Target, an antidote protein of the HigA addiction module family from Janthinobacterium: MSRQHNPPYPGEVIREFLGEMTIPDAATRLGVDHVTLQQVITGAVRISHDMALRLGDVFGTSSEIWSEMQLQFDLYQVGKIKHPKN

Starting binder, a 114-residue nanobody: QVQLVESGGGLVQVGGSLRLSCVVSGSISSSNVMGWYRQAPGKRREMVADILSYGYTLYAGSVKGRFTISRDNAKKTSYLQMNNVKPEDTGVYYCRLIKKREYWGQGTQVTVSS

Backbone model:
Amino acid sequence: MSRQHNPPYPGEVIREFLGEMTIPDAATRLGVDHVTLQQVITGAVRISHDMALRLGDVFGTSSEIWSEMQLQFDLYQVGKIKHPKN
Amino acid sequence: QVQLVESGGGLVQVGGSLRLSCVVSGSISSSNVMGWYRQAPGKRREMVADILSYGYTLYAGSVKGRFTISRDNAKKTSYLQMNNVKPEDTGVYYCRLIKKREYWGQGTQVTVSS
Repeated sequence: MSRQHNPPYPGEVIREFLGEMTIPDAATRLGVDHVTLQQVITGAVRISHDMALRLGDVFGTSSEIWSEMQLQFDLYQVGKIKHPKN
Repeated sequence: QVQLVESGGGLVQVGGSLRLSCVVSGSISSSNVMGWYRQAPGKRREMVADILSYGYTLYAGSVKGRFTISRDNAKKTSYLQMNNVKPEDTGVYYCRLIKKREYWGQGTQVTVSS
């Protein structure tokens, strides 16, 4: 099986930026509820525009990389799933 | 204690190339982000690029397609390859490491001359 250039889960990237910081501590820094942050990290909830701004502010990045990352992941998921059955 | 040392800055002509290096000394976790940030005179420090421990890269829109970040985990080193440089790329370039908190190098000056 050849290697694929998959976008990572956005939550996996967030975890990399957290480093050794716990989710409750990170949520405090971000000014969000820790359950909300946990849901974003697990992928249960998408990175919203508001969350992208908070991530950019806390991690010192641009907010656009977070929004773009979520979009790229969404597009990859659509290409993989295509038209899931209900 | 963690210490970051940048090298490779200097004068480069518009359209030219320059390669920056950042070596991390001290203990680092297996999960960390290495990055490059820059500050021009009178401006805020801004993101240039970040690279995750497993090689995934993130770029500011202004450098995407022109700059490439890479890392060598065995050497605890990150690299910033700057190609097709522009006057707006002039500034002090800082290496950053994120673990529980962020660590910064002293900075290396990059000056793009026309």

The site combines helical residues of the target, including E12, V13, R15, E16, F17, F59, I65 and M69, with loop residues such as P8, G19, E20, M21 and T61. The nanobody meets it with all three CDR loops and part of its framework. Numbers run sequentially along each chain, with no antibody numbering scheme.

Every structure and every change in binding here is a computed prediction, and none has been checked by measurement. Each step edits the binder and compares the result with the parent sequence, the best design up to that point.

The first step, K100→M, may render the binder much less potent than the parent sequence. In CDR3, K100 rests against the target's E20, while methionine finds no steady partner. Binder S53 also loses its hydrogen bonds to target E16, and binder Y54 its contact with E12. A lysine suits an acidic neighbor, though the local contacts don't explain these more distant losses.

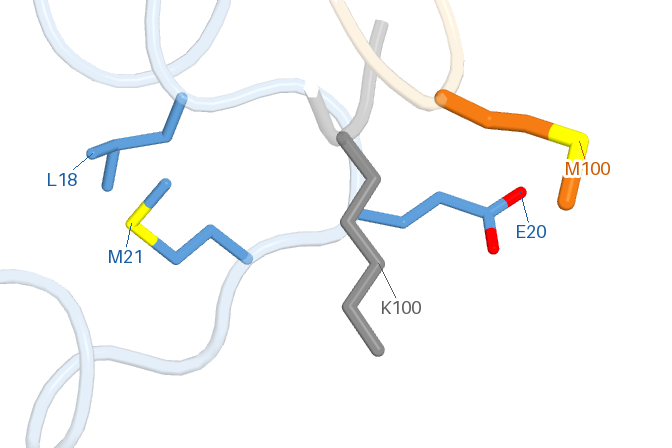
K100→M near target L18, E20 and M21, with the old side chain in gray, the new one in orange and target residues in blue. Dashes in these pictures mark polar contacts in a single prediction; only those that persist from model to model count as bonds in the text.

Pairing S31→G with Y54→F is likely very detrimental to binding. S31 in CDR1 hydrogen bonds to target E16, and Y54 in CDR2 lies against E12 and E16. The variant has no reliable docked position. Both edits remove a hydroxyl from an acidic patch, but their effects can't be separated.

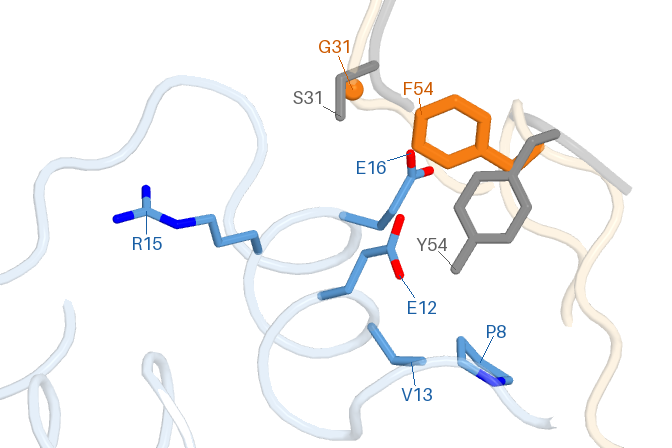
S31→G and Y54→F overlaid on the parent's pose, near target E12, R15 and E16.

Introducing L52→T and Y56→F into CDR2 sharply decreases predicted affinity. L52 ordinarily covers target V13 and E16, and Y56 covers P8 and V13. With a smaller, polar residue at 52 and no hydroxyl at 56, the modelled complex becomes uncertain. Either edit could be responsible.

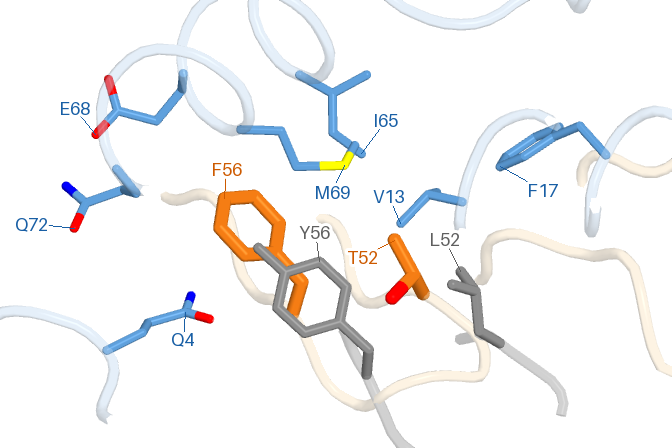
L52→T and Y56→F near target V13, F17 and M69.

Together, V33→S and K100→G may leave the binder about as potent as before. V33 in CDR1 packs against target E16 and F17, whereas serine only grazes E16. G100 forms a backbone hydrogen bond with E20, which binder K99 gives up. Binder Y54 loses contact with E16, but framework Y37 gains a hydrogen bond to the backbone of target F59. Gains and losses seem to cancel, so lysine at 100 is not indispensable in this pairing. The parent sequence stays.

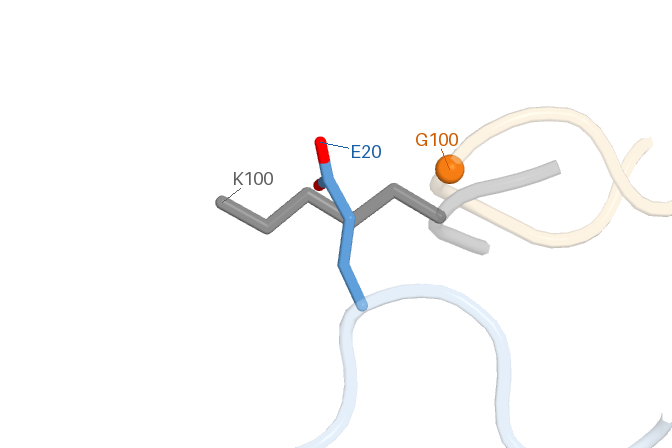
K100→G beside target E20, with the old binder laid onto the new pose.

Y56→S is likely to harm binding severely. Serine keeps a hydroxyl but drops the ring that lies on target P8 and V13, and no dependable pose emerges. This single edit suggests that the broad side chain matters, since proline and valine offer good nonpolar surfaces for an aromatic ring.

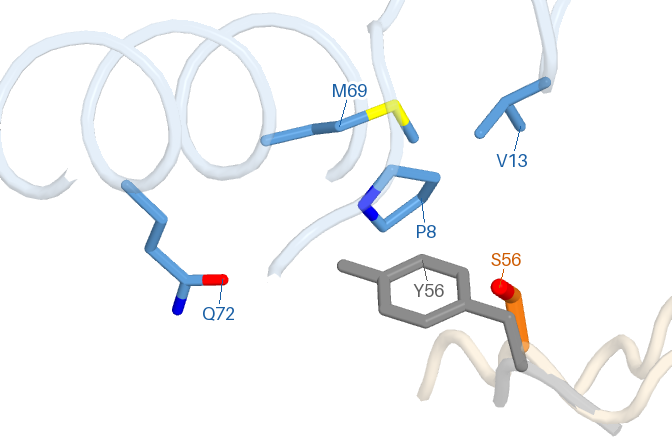
Y56→S overlaid on the parent's pose, near target P8, V13 and M69.

Introducing S53→N and Y54→L greatly lowers predicted affinity. In CDR2, S53 makes two hydrogen bonds to target E16, one involving backbone, while Y54 leans on E12 and E16. The variant cannot be placed with confidence. Asparagine may be too long for the serine's geometry, or leucine may be a poor neighbor for the glutamates.

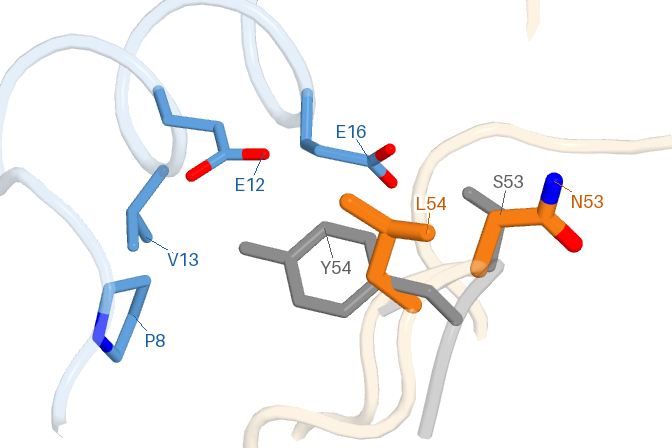
S53→N and Y54→L overlaid on the parent's pose, near target E12, V13 and E16.

S31→Y with K99→R may make the binder far less potent. The first edit puts a bulky ring where serine bonds to target E16. The second keeps the positive charge at a CDR3 position that bonds to E20 backbone to backbone. The resulting pose is too uncertain to show which edit does the damage.

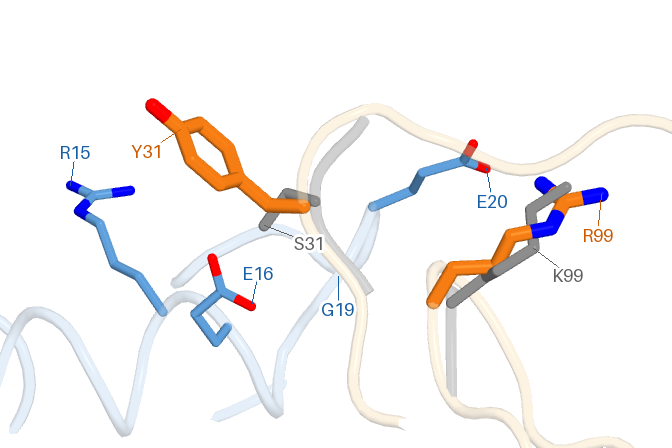
S31→Y and K99→R overlaid on the parent's pose, near target R15, E16 and E20.

Y56→H is likely a major setback for binding, and leaves the binder without a convincing pose. Histidine is aromatic, but smaller and more polar than tyrosine. Apparently a ring alone is not enough to cover target P8 and V13.

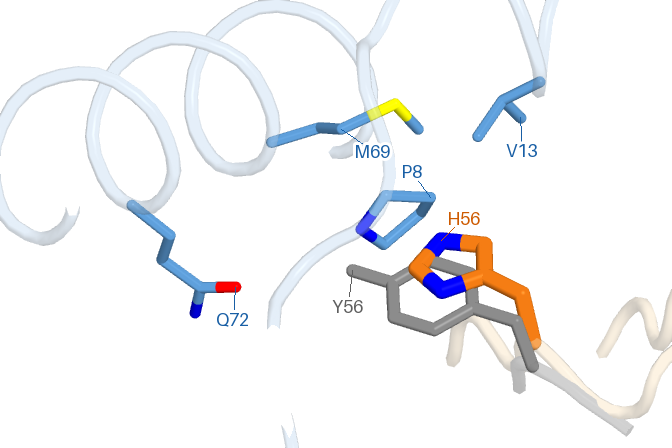
Y56→H overlaid on the parent's pose, near target P8, V13 and M69.

Introducing I98→K increases predicted affinity. In CDR3, isoleucine packs against target F17, while lysine hydrogen bonds to that residue's backbone. A long, flexible side chain with an amine tip is well suited to reaching a carbonyl oxygen. The gain comes even though binder Y54 loses contact with E12 and K99 loses its backbone bond to E20. This variant becomes the parent sequence.

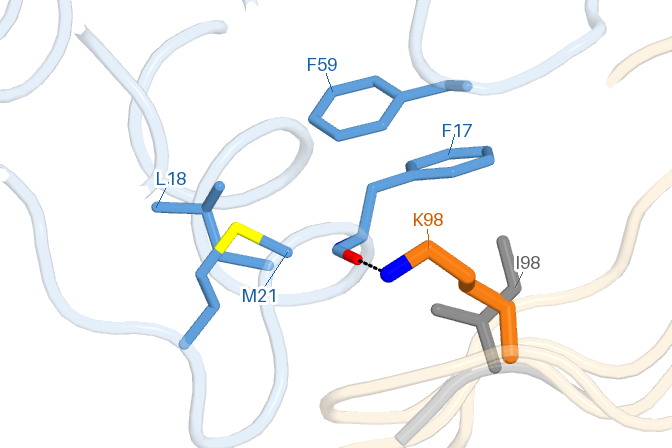
I98→K near target F17, L18, M21 and F59.

N32→K combined with S53→D may render the binder much less potent. N32 in CDR1 only brushes target E16, while S53 hydrogen bonds to it. The variant has no trustworthy pose. An aspartate beside that glutamate would plausibly be repelled, although the lysine may also contribute.

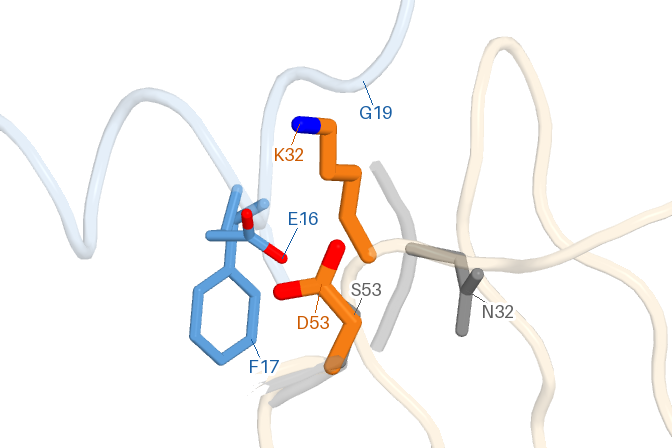
N32→K and S53→D overlaid on the parent's pose, near target E16, F17 and G19.

S31→K with L52→V is likely beneficial for binding. In the current parent, S31 makes only glancing contact with target R15, E16 and G19; lysine lies along R15 and E16. The shorter V52 keeps leucine's contact with E16 but lets go of V13, and binder S29 now reaches E20. Extra reach and positive charge near E16 could explain the gain, but neither edit is tested alone. Both carry forward, alongside K98.

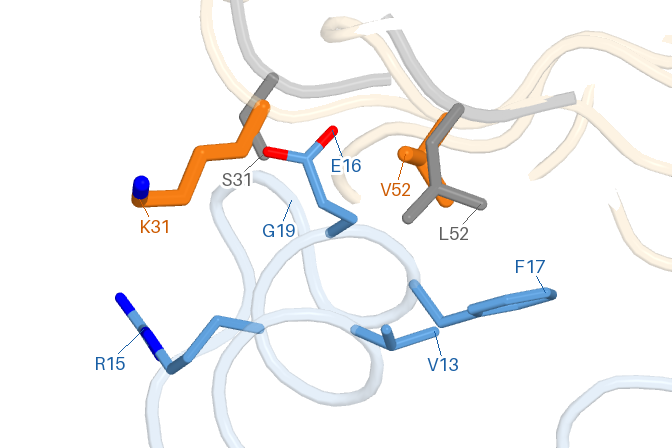
S31→K and L52→V near target V13, R15 and E16.

Introducing Y54→M markedly decreases predicted affinity. Tyrosine sits against target E16, whereas methionine contacts P8, E12 and V13. Binder Y56 picks up M69, but K31 loses R15. Touching more residues is no guarantee of a better fit, and the tyrosine's position against E16 may be worth more than the new contacts.

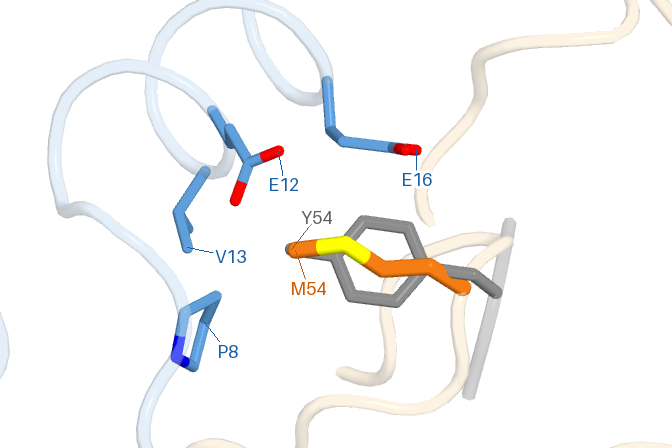
Y54→M near target P8, E12, V13 and E16.

V52→H and Y56→I together may make the binder far less potent, and its placement becomes unreliable. Histidine adds a polar ring where valine fits against target E16, and isoleucine removes the flat ring from P8 and V13. The earlier single edits at 56 make that position a suspect, without clearing 52.

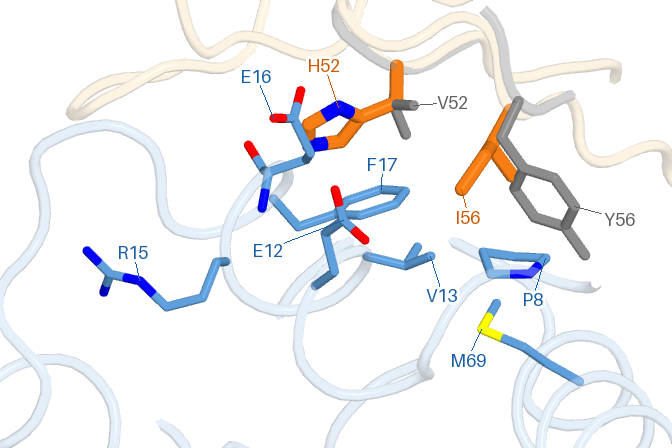
V52→H and Y56→I overlaid on the parent's pose, near target P8, V13 and E16.

K31→S with N32→D is likely very damaging to binding. The pair removes the lysine lying on target R15 and E16, and adds an acid where N32 now makes a backbone hydrogen bond to E16. No clear pose results. Making CDR1 more negative beside a glutamate is a plausible cause, though the edits aren't separated.

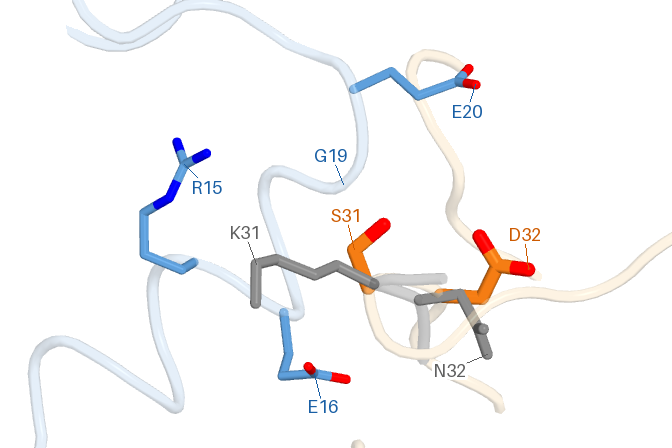
K31→S and N32→D overlaid on the parent's pose, near target R15, E16 and E20.

Introducing S53→A steeply reduces predicted affinity, and the docking becomes uncertain. In the parent sequence, S53 holds target E16 with two hydrogen bonds. Alanine removes only the hydroxyl, so this is the cleanest sign that a small hydrogen bond donor matters here.

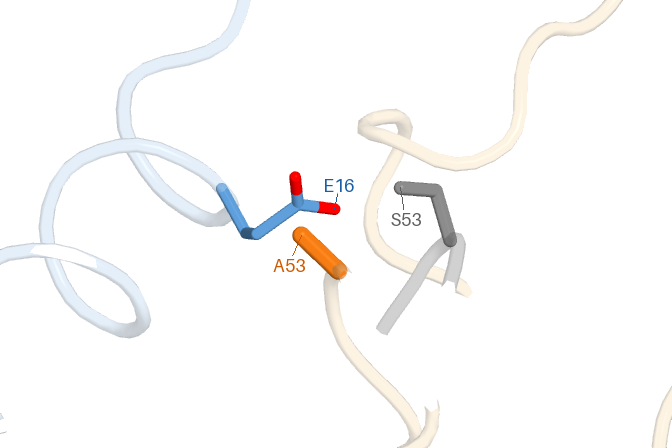
S53→A overlaid on the parent's pose, beside target E16.

Y56→F with L58→N may leave the binder much less potent. Position 56 loses its hydroxyl near target P8 and V13, and the CDR2 leucine that packs against F17 and I65 turns polar. The variant has no credible pose. Asparagine is a poor match for that greasy surface, but F56 appears in an earlier unfavorable pair too, so the cause remains open.

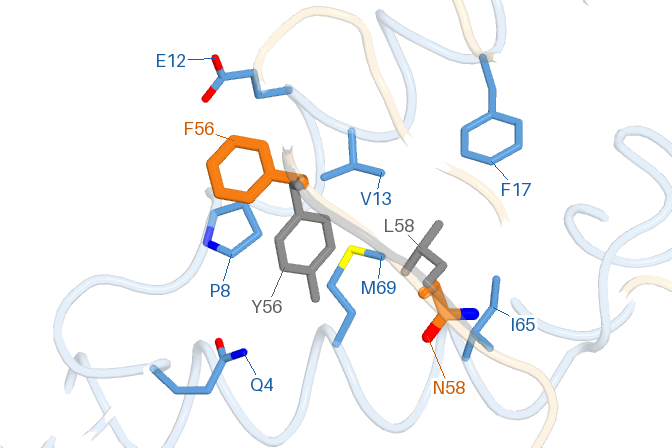
Y56→F and L58→N overlaid on the parent's pose, near target P8, V13, F17 and I65.

K98→L is likely close to neutral for binding. Leucine trades the hydrogen bond to the backbone of target F17 for packing against that residue. The position seems to accept either kind of contact, so lysine's earlier advantage over isoleucine may owe something to shape as well as charge. K98 stays.

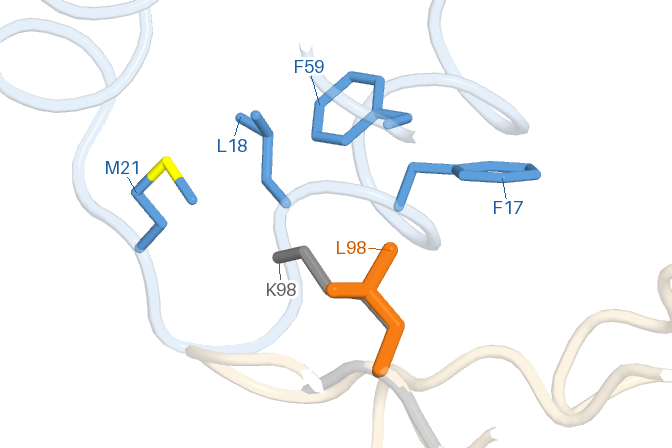
K98→L near target F17, L18, M21 and F59.

Introducing Y56→L strongly decreases predicted affinity and leaves no well-defined pose. Leucine is hydrophobic enough for target P8 and V13, but lacks tyrosine's flat face, length and hydroxyl. Together with the serine and histidine results, this suggests that the spot needs several of those features at once.

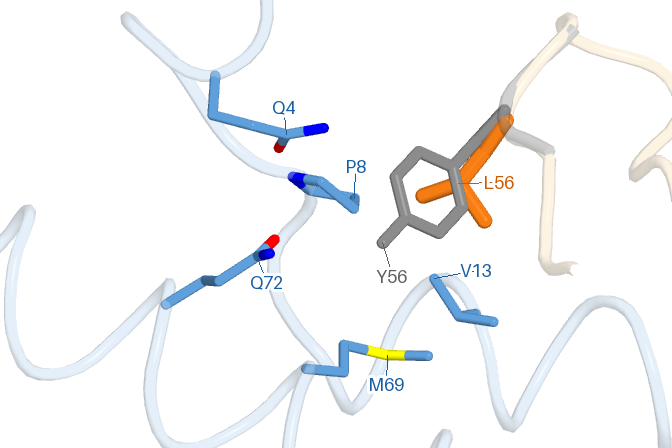
Y56→L overlaid on the parent's pose, near target P8, V13 and M69.

The best design carries S31→K, L52→V and I98→K. It is predicted to bind far better than the starting nanobody, with a confidently modelled interface.

Final sequence: QVQLVESGGGLVQVGGSLRLSCVVSGSISSKNVMGWYRQAPGKRREMVADIVSYGYTLYAGSVKGRFTISRDNAKKTSYLQMNNVKPEDTGVYYCRLKKKREYWGQGTQVTVSS

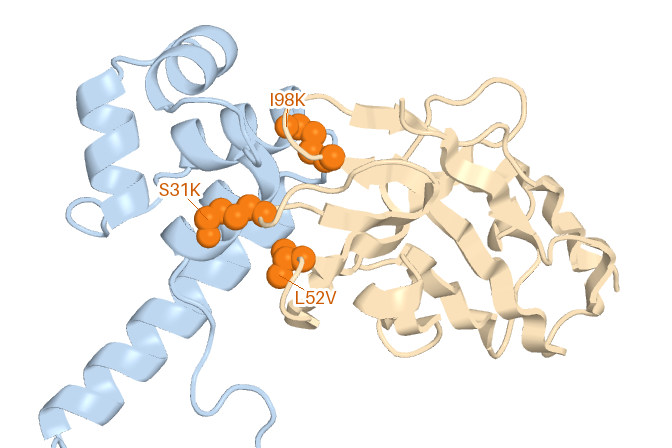
The whole final complex, with the target in pale blue, the binder in pale orange and the side chains that differ from the start as orange spheres.

The predictions favor a binder that surrounds the target's E16. On the binder, that means a small hydroxyl at 53, tyrosine at 54 and a backbone hydrogen bond from N32, with lysine at 31 and valine at 52 favored as a pair. Tyrosine at 56 covers the target's P8 and V13, and every variant that replaces it fares much worse.

Next to this, the target's F17 and I65 offer a nonpolar surface, met by binder V33, M47 and L58, though these are less thoroughly tested. In CDR3, lysine or leucine at 98 suits F17, R96 bonds to the backbone of F59, and K99 and K100 follow the loop from G19 to M21. The predictions argue against losing the hydroxyl at 53, replacing either CDR2 tyrosine or putting methionine at 100. More tentatively, because those edits come only in pairs, they also argue against placing acidic side chains near E16.